# Single substitutions in a nanobody against a DUF3175 domain-containing protein

Target, a DUF3175 domain-containing protein or one domain of it: MDLEPGVFIGTDPRKIALSLKHSADSSYRCKAGPFVSAMAMLNFYINRAGKHLSVQQREILEKAKDELRKLYGK

Starting nanobody, numbered sequentially along the chain: QVQLQESGGGLVQAGGSLRLSCAASGSITSNYDMGWYRQAPGKEREFVATITSGGSTNYADSVKGRFTISRDNAKNTVYLQMNSLKPEDTAVYYCAVANYTDPTGLSGKLYWGQGTQVTVSS

Structure prediction before any mutation:
């Protein structure tokens, strides 16, 4: 899946989750299915940025996981 | 265009060990993260472990203390050392790569391997 630019610097967890869902649902590379692929990219980013994330941005991204679960009925 | 090849799966008795490998090839930047996911029959594919290009690791709670992820950047290969295996670890294990186009990871592509079967008998 190809991410939208700046998706992870946003402040609205639902908008982040919607952007990830759009990217995952549109991707021809989603062998694992769109939910798992969207969640994987979010987890990869959190781990990569981890020491450089503010407490606030980390909380936003963790909430984005919850919004993503809601969007896919999980 | 990244190709991932997993190996090292097999049948092992509970309490045993296996080491999985995943070699990445193709259009890889120097700035990519690697990870392992697994999928048991009838279940969703779930997170196991990740390692960043800088070597920072993260593990699912269910495998902490038993599994160790590592990488060899010269070979573009990630490893998963699985110790103290349990029947509930039985799954197809998939390698994943997040291949970034900028150093902050704001733009990137996700790739999956074909999977390797791990079966843990009781």
């Amino acid at each position: 899946m190809d991410l939208e630019p700046g998706v992870f610097i946003g402040t609205d967890p639902r908008k982040i989750a919607l952007s990830l869902k759009h990217s995952a649902d549109s991707s021809y590379r989603c062998k694992a299915g769109p939910f798992v692929s969207a969640m994987a990219m979010l987890n990869f980013y959190i781990n990569r940025a981890g020491k450089h994330l503010s407490v606030q941005q980390r909380e936003i991204l963790e909430k984005a996981k919850d919004e993503l679960r809601k969007l896919y009925g999980k | 265009q990244v190709q991932l090849q997993e190996s090292g799966g097999g049948l092992v008795q509970a309490g045993g060990s296996l080491r999985l490998s995943c070699a990445a090839s193709g259009s890889i930047t120097s700035n990519y993260d690697m990870g392992w996911y697994r999928q048991a029959p009838g279940k969703e594919r779930e997170f196991v472990a990740t390692i960043t290009s800088g070597g920072s690791t993260n593990y699912a709670d269910s495998v902490k203390g038993r599994f160790t992820i590592s990488r060899d950047n010269a070979k573009n290969t990630v490893y998963l050392q699985m110790n103290s295996l349990k029947p509930e670890d039985t799954a197809v294990y998939y390698c994943a790569v997040a291949n970034y186009t900028d150093p902050t990871g704001l733009s990137g592509k996700l790739y999956w391997g074909q999977g390797t079967q791990v079966t843990v008998s009781s």

All structures and binding effects described here were computed, not observed experimentally.

## 1. M34A

Binder residue M34, in CDR1, only grazed the target's helical residue F44. With M34A, predicted affinity climbed. A34 remained just as marginal to F44, and binder N58 stopped packing against target N47, so the contacts did not explain the gain. This candidate became the best design so far.

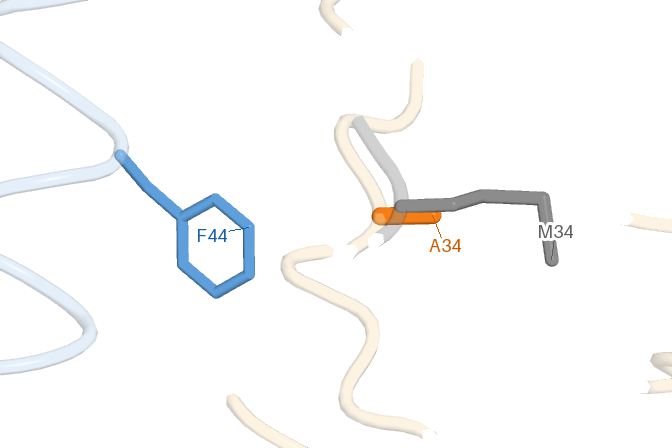
M34A beside target F44, with the old side chain in gray, the new one in orange and target residues in blue. Only one of the repeated predictions is pictured each time, with dashes for its possible hydrogen bonds; the description keeps to bonds found in a majority of the models.

## 2. A98M

In CDR3, A98 packed against target M41 and F44. Modeling A98M appeared to leave binding about the same. Methionine kept both partners and also reached target L3, suggesting that there was room for a longer hydrophobic side chain but little to gain from it. Alanine was retained.

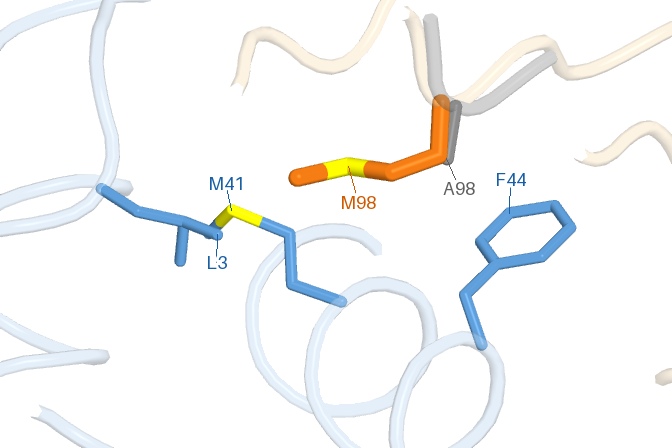
A98M with target L3, M41 and F44.

## 3. D33L

D33, in CDR1, lay against target F44 and R48 and formed a salt bridge with the arginine. D33L greatly worsened predicted binding, and no reliable pose emerged. Leucine cannot pair with a positive charge, so loss of the salt bridge was a plausible cause. The substitution was discarded.

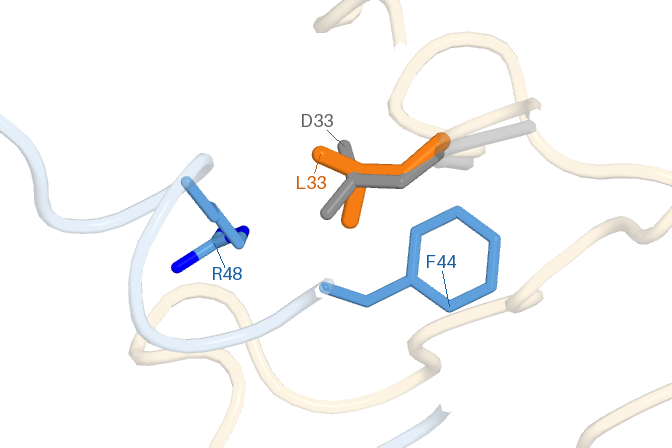
D33L with target F44 and R48.

## 4. L110V

L110, in CDR3, packed against target M1, S37, M41 and F44, and its backbone hydrogen-bonded to that of M1. For L110V, the prediction was much poorer binding. Valine kept only the M41 contact, and the salt bridge from binder E44 to target K74 disappeared. The shorter, β-branched side chain probably could not fill the same space, and leucine was kept.

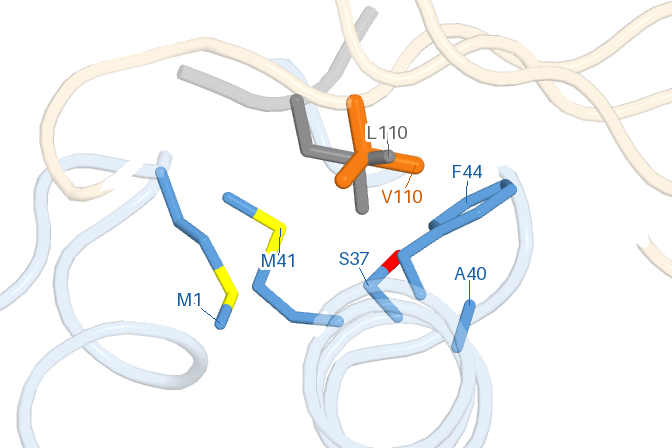
L110V with target M1, S37, A40, M41 and F44.

## 5. T52S

T52, in CDR2, rested on target N47 and R48. According to the model, T52S probably left recognition of the target intact. Serine touched only R48. Elsewhere, new hydrogen bonds to target N43 and N47 may have offset losses that included the K74 salt bridge. The substitution was not carried forward.

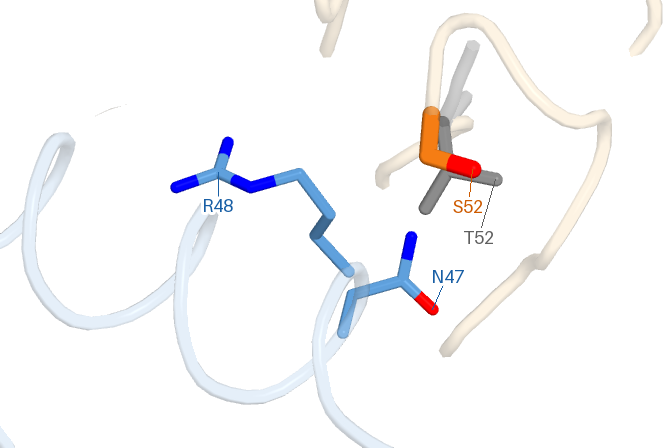
T52S with target N47 and R48.

## 6. K109L

K109, in CDR3, packed against D2 near the target's N-terminus. K109L seemed to diminish affinity in the model. Leucine merely brushed target M1 and R29, and the backbone hydrogen bond between binder L110 and target M1 was lost. A nonpolar side chain was probably a poor partner for the acidic D2, and the candidate was dropped.

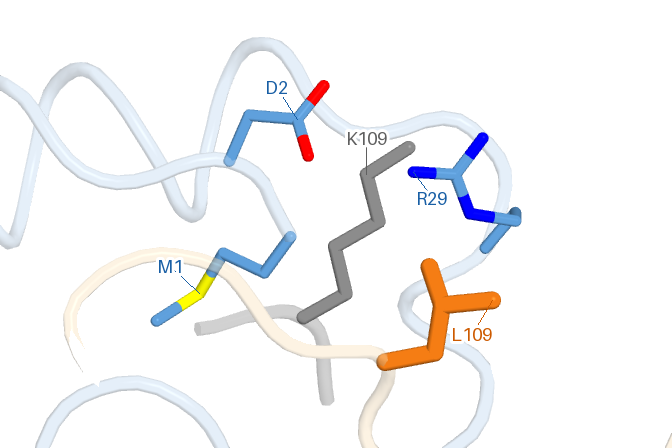
K109L with target M1, D2 and R29.

## 7. S53Y

S53, in CDR2, made only glancing contact with target R48. With S53Y, predicted affinity was essentially preserved. Tyrosine packed against R48, as aromatic rings often do with arginine, but this apparently added little. The best design so far was unchanged.

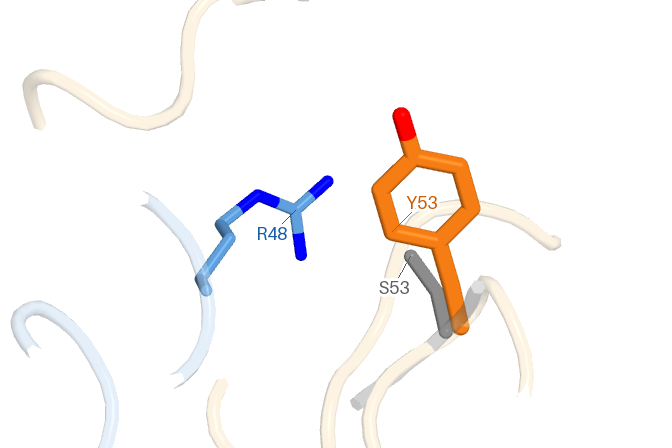
S53Y with target R48.

## 8. G108D

G108, in CDR3, shared a backbone hydrogen bond with target L3. Modeling G108D appeared to impair binding severely. That bond disappeared, aspartate barely reached target M1 and R29, and the K74 salt bridge was also lost. Glycine, which has no side chain, may have been needed for the two backbones to approach closely, and it was retained.

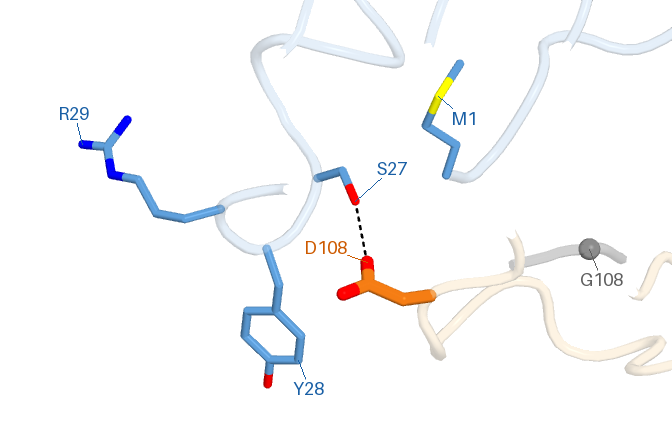
G108D with target M1, S27, Y28 and R29, the old binder superimposed on the new pose.

## 9. L110I

L110I altered the CDR3 leucine that lay among target M1, S37, M41 and F44. It worsened predicted binding, though less than valine had. Isoleucine packed against target A40 and M41 but lost the other partners and the backbone bond to M1. Because leucine and isoleucine are isomers, shape probably mattered as well as size. Leucine stayed.

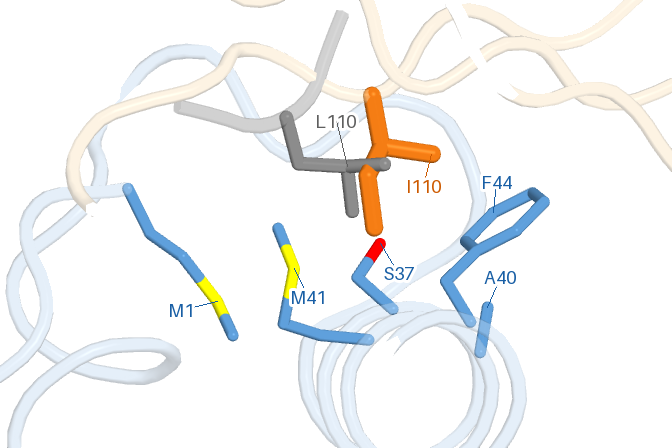
L110I with target M1, S37, A40, M41 and F44.

## 10. D33H

D33H replaced the CDR1 aspartate that touched target F44 and paired with R48. The computed result was far poorer binding, with no dependable pose. Histidine is polar but lacks a negative charge, so, taken with D33L, this suggested that the site needed a compact acidic residue. The candidate was set aside.

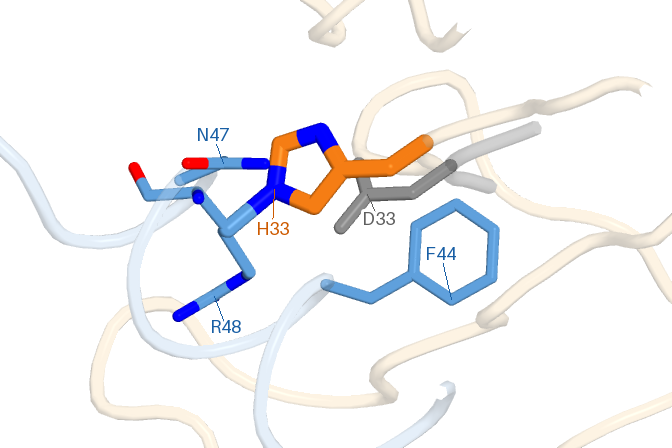
D33H with target F44, N47 and R48.

## 11. K109S

K109S shortened the CDR3 lysine that rested against target D2. According to the model, it probably enhanced recognition of the target. Serine maintained the packing and added a hydrogen bond to D2. Its hydroxyl, held close to the backbone, may have met the aspartate more precisely than the long, flexible lysine. This candidate, which also carried M34A, became the best design so far.

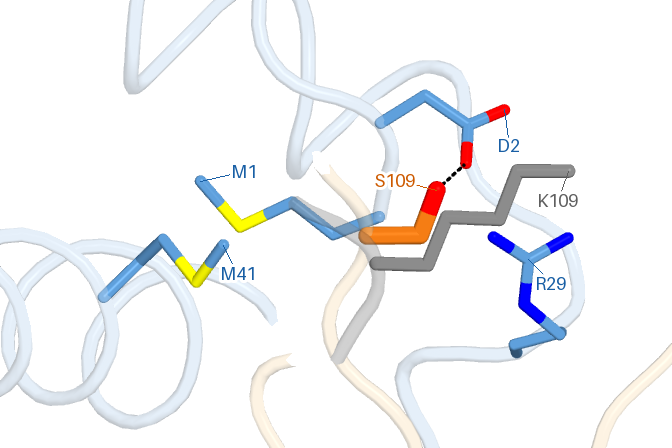
K109S with target M1, D2, R29 and M41.

## 12. G108Y

G108Y placed an aromatic ring on the CDR3 glycine whose backbone bonded to target L3. It seemed to diminish modeled affinity sharply. Tyrosine packed against target L3 and M41 and hydrogen-bonded to the M41 backbone, but the backbone bond to L3 was gone. Binder P103 and L106 also lost contacts with target R48 and I9, respectively. As with aspartate, adding a side chain probably displaced the loop, and glycine was kept.

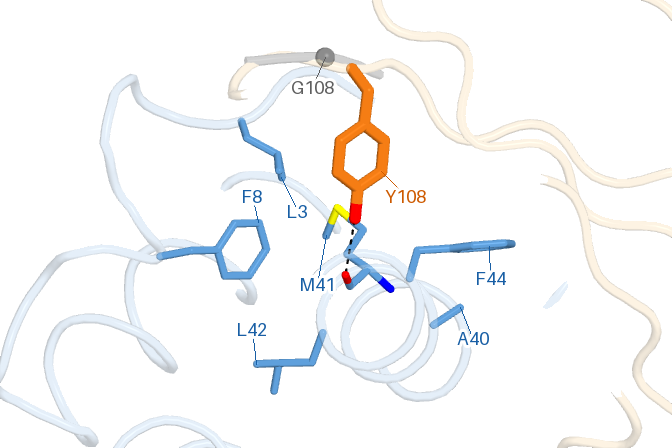
G108Y with target L3, F8, A40, M41, L42 and F44.

## 13. G105N

G105, also in CDR3, lightly touched target L3, F8, Y45 and R48. With G105N, predicted affinity fell steeply. Asparagine instead skimmed target P5 and G6, while binder P103 lost its backbone hydrogen bond to target R48 and binder L106 left target I9. The loop may have depended on glycine's small size or conformational freedom. The substitution was not adopted.

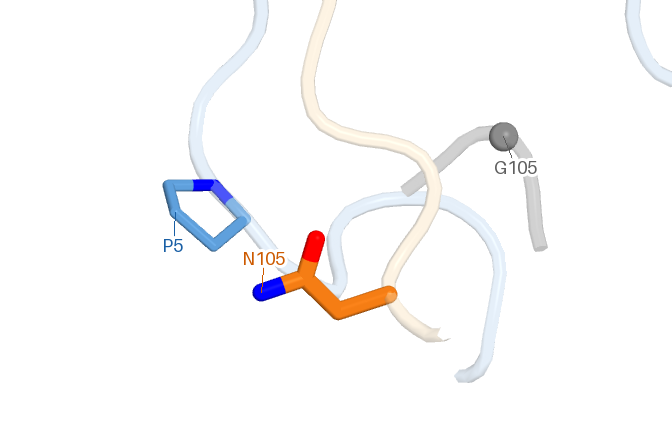
G105N with target P5, the old binder superimposed on the new pose.

## 14. S109N

S109, in CDR3, packed against target D2 and hydrogen-bonded to it. Modeling S109N appeared to impair binding greatly. Asparagine had only faint contact with target M1 and D2, and binder Y111 no longer packed against target R29. Polarity alone was apparently insufficient, perhaps because the larger amide could not reproduce the hydroxyl's geometry. Serine remained.

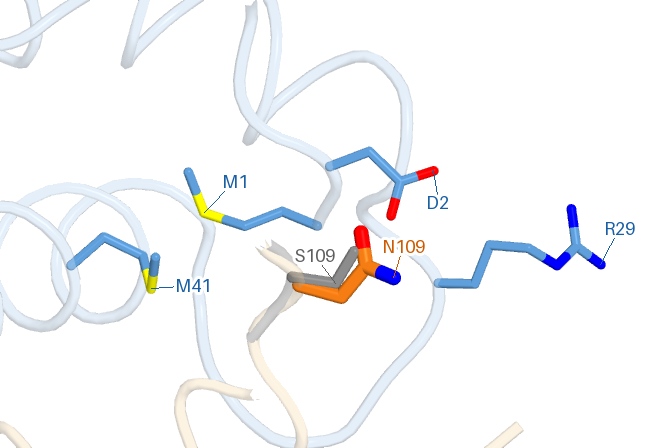
S109N with target M1, D2, R29 and M41.

## 15. L106F

L106, in CDR3, packed against the target's helical residues I9 and Y45. L106F improved predicted binding. Phenylalanine lay instead against target loop residues P5 and G6 and formed a backbone hydrogen bond with G6. Binder S107 gained packing with target P5, and binder Y100 with target M41. The flat ring may have suited the proline-glycine surface and settled CDR3 along it. With M34A and K109S retained, this became the best design so far.

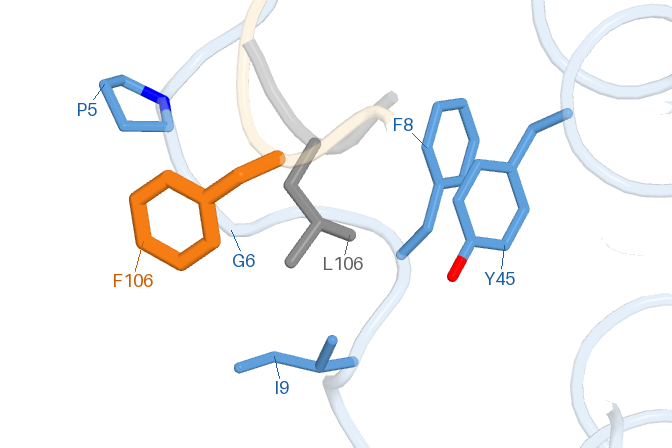
L106F with target P5, G6, F8, I9 and Y45.

## 16. S109V

S109V replaced the CDR3 serine that hydrogen-bonded to target D2. The computed outcome was much poorer binding, and no pose could be assigned with confidence. Valine is small but branched and has no hydroxyl, which supported the inference that a well-placed hydrogen-bond donor mattered here. The candidate was discarded.

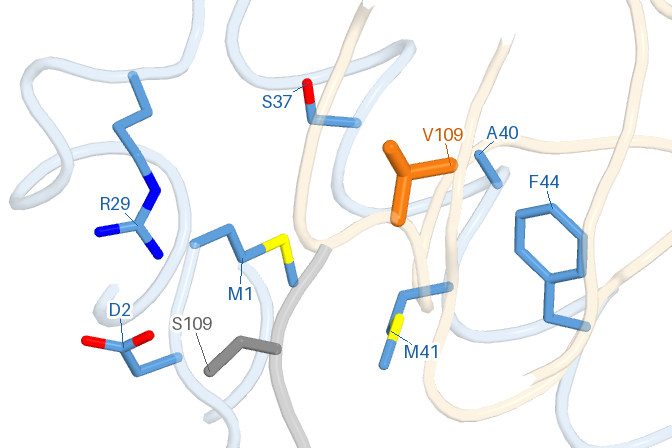
S109V superimposed on the earlier design's pose, with target M1, D2, R29, S37, A40, M41 and F44.

## Final design and the target's preferences

The best design overall combined M34A, K109S and L106F. It had a confidently modeled interface and was predicted to bind far better than the starting nanobody.

Final sequence: QVQLQESGGGLVQAGGSLRLSCAASGSITSNYDAGWYRQAPGKEREFVATITSGGSTNYADSVKGRFTISRDNAKNTVYLQMNSLKPEDTAVYYCAVANYTDPTGFSGSLYWGQGTQVTVSS

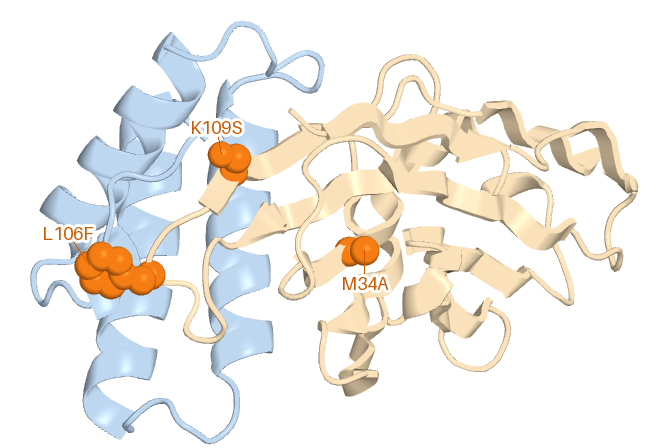
The final complex, with the target in pale blue, the binder in pale orange and the side chains that differ from the start as orange spheres.

On the target's helical face, the predictions favored a negative charge at binder position 33 to pair with target R48, and leucine at 110 against target M1, S37, M41 and F44. Binder A96, A98 and W112 supplied further packing, and binder E44 paired with target K74, although of these only A98 was varied.

Along the target's N-terminal loop, the predictions favored a closely fitted CDR3, with backbone hydrogen bonds from binder positions 106, 108 and 110 to target G6, L3 and M1. The preferred residues were glycine at 105 and 108, phenylalanine at 106 and serine at 109, whose small polar side chain suited target D2. Alanine was preferred to methionine at 34 for reasons the contacts did not reveal.

Extra bulk at binder positions 53 and 98, or a smaller residue at 52, made little predicted difference. The predictions argued against removing the charge at 33, adding side chains at 105 or 108, using β-branched residues at 110, and placing nonpolar residues or asparagine at 109.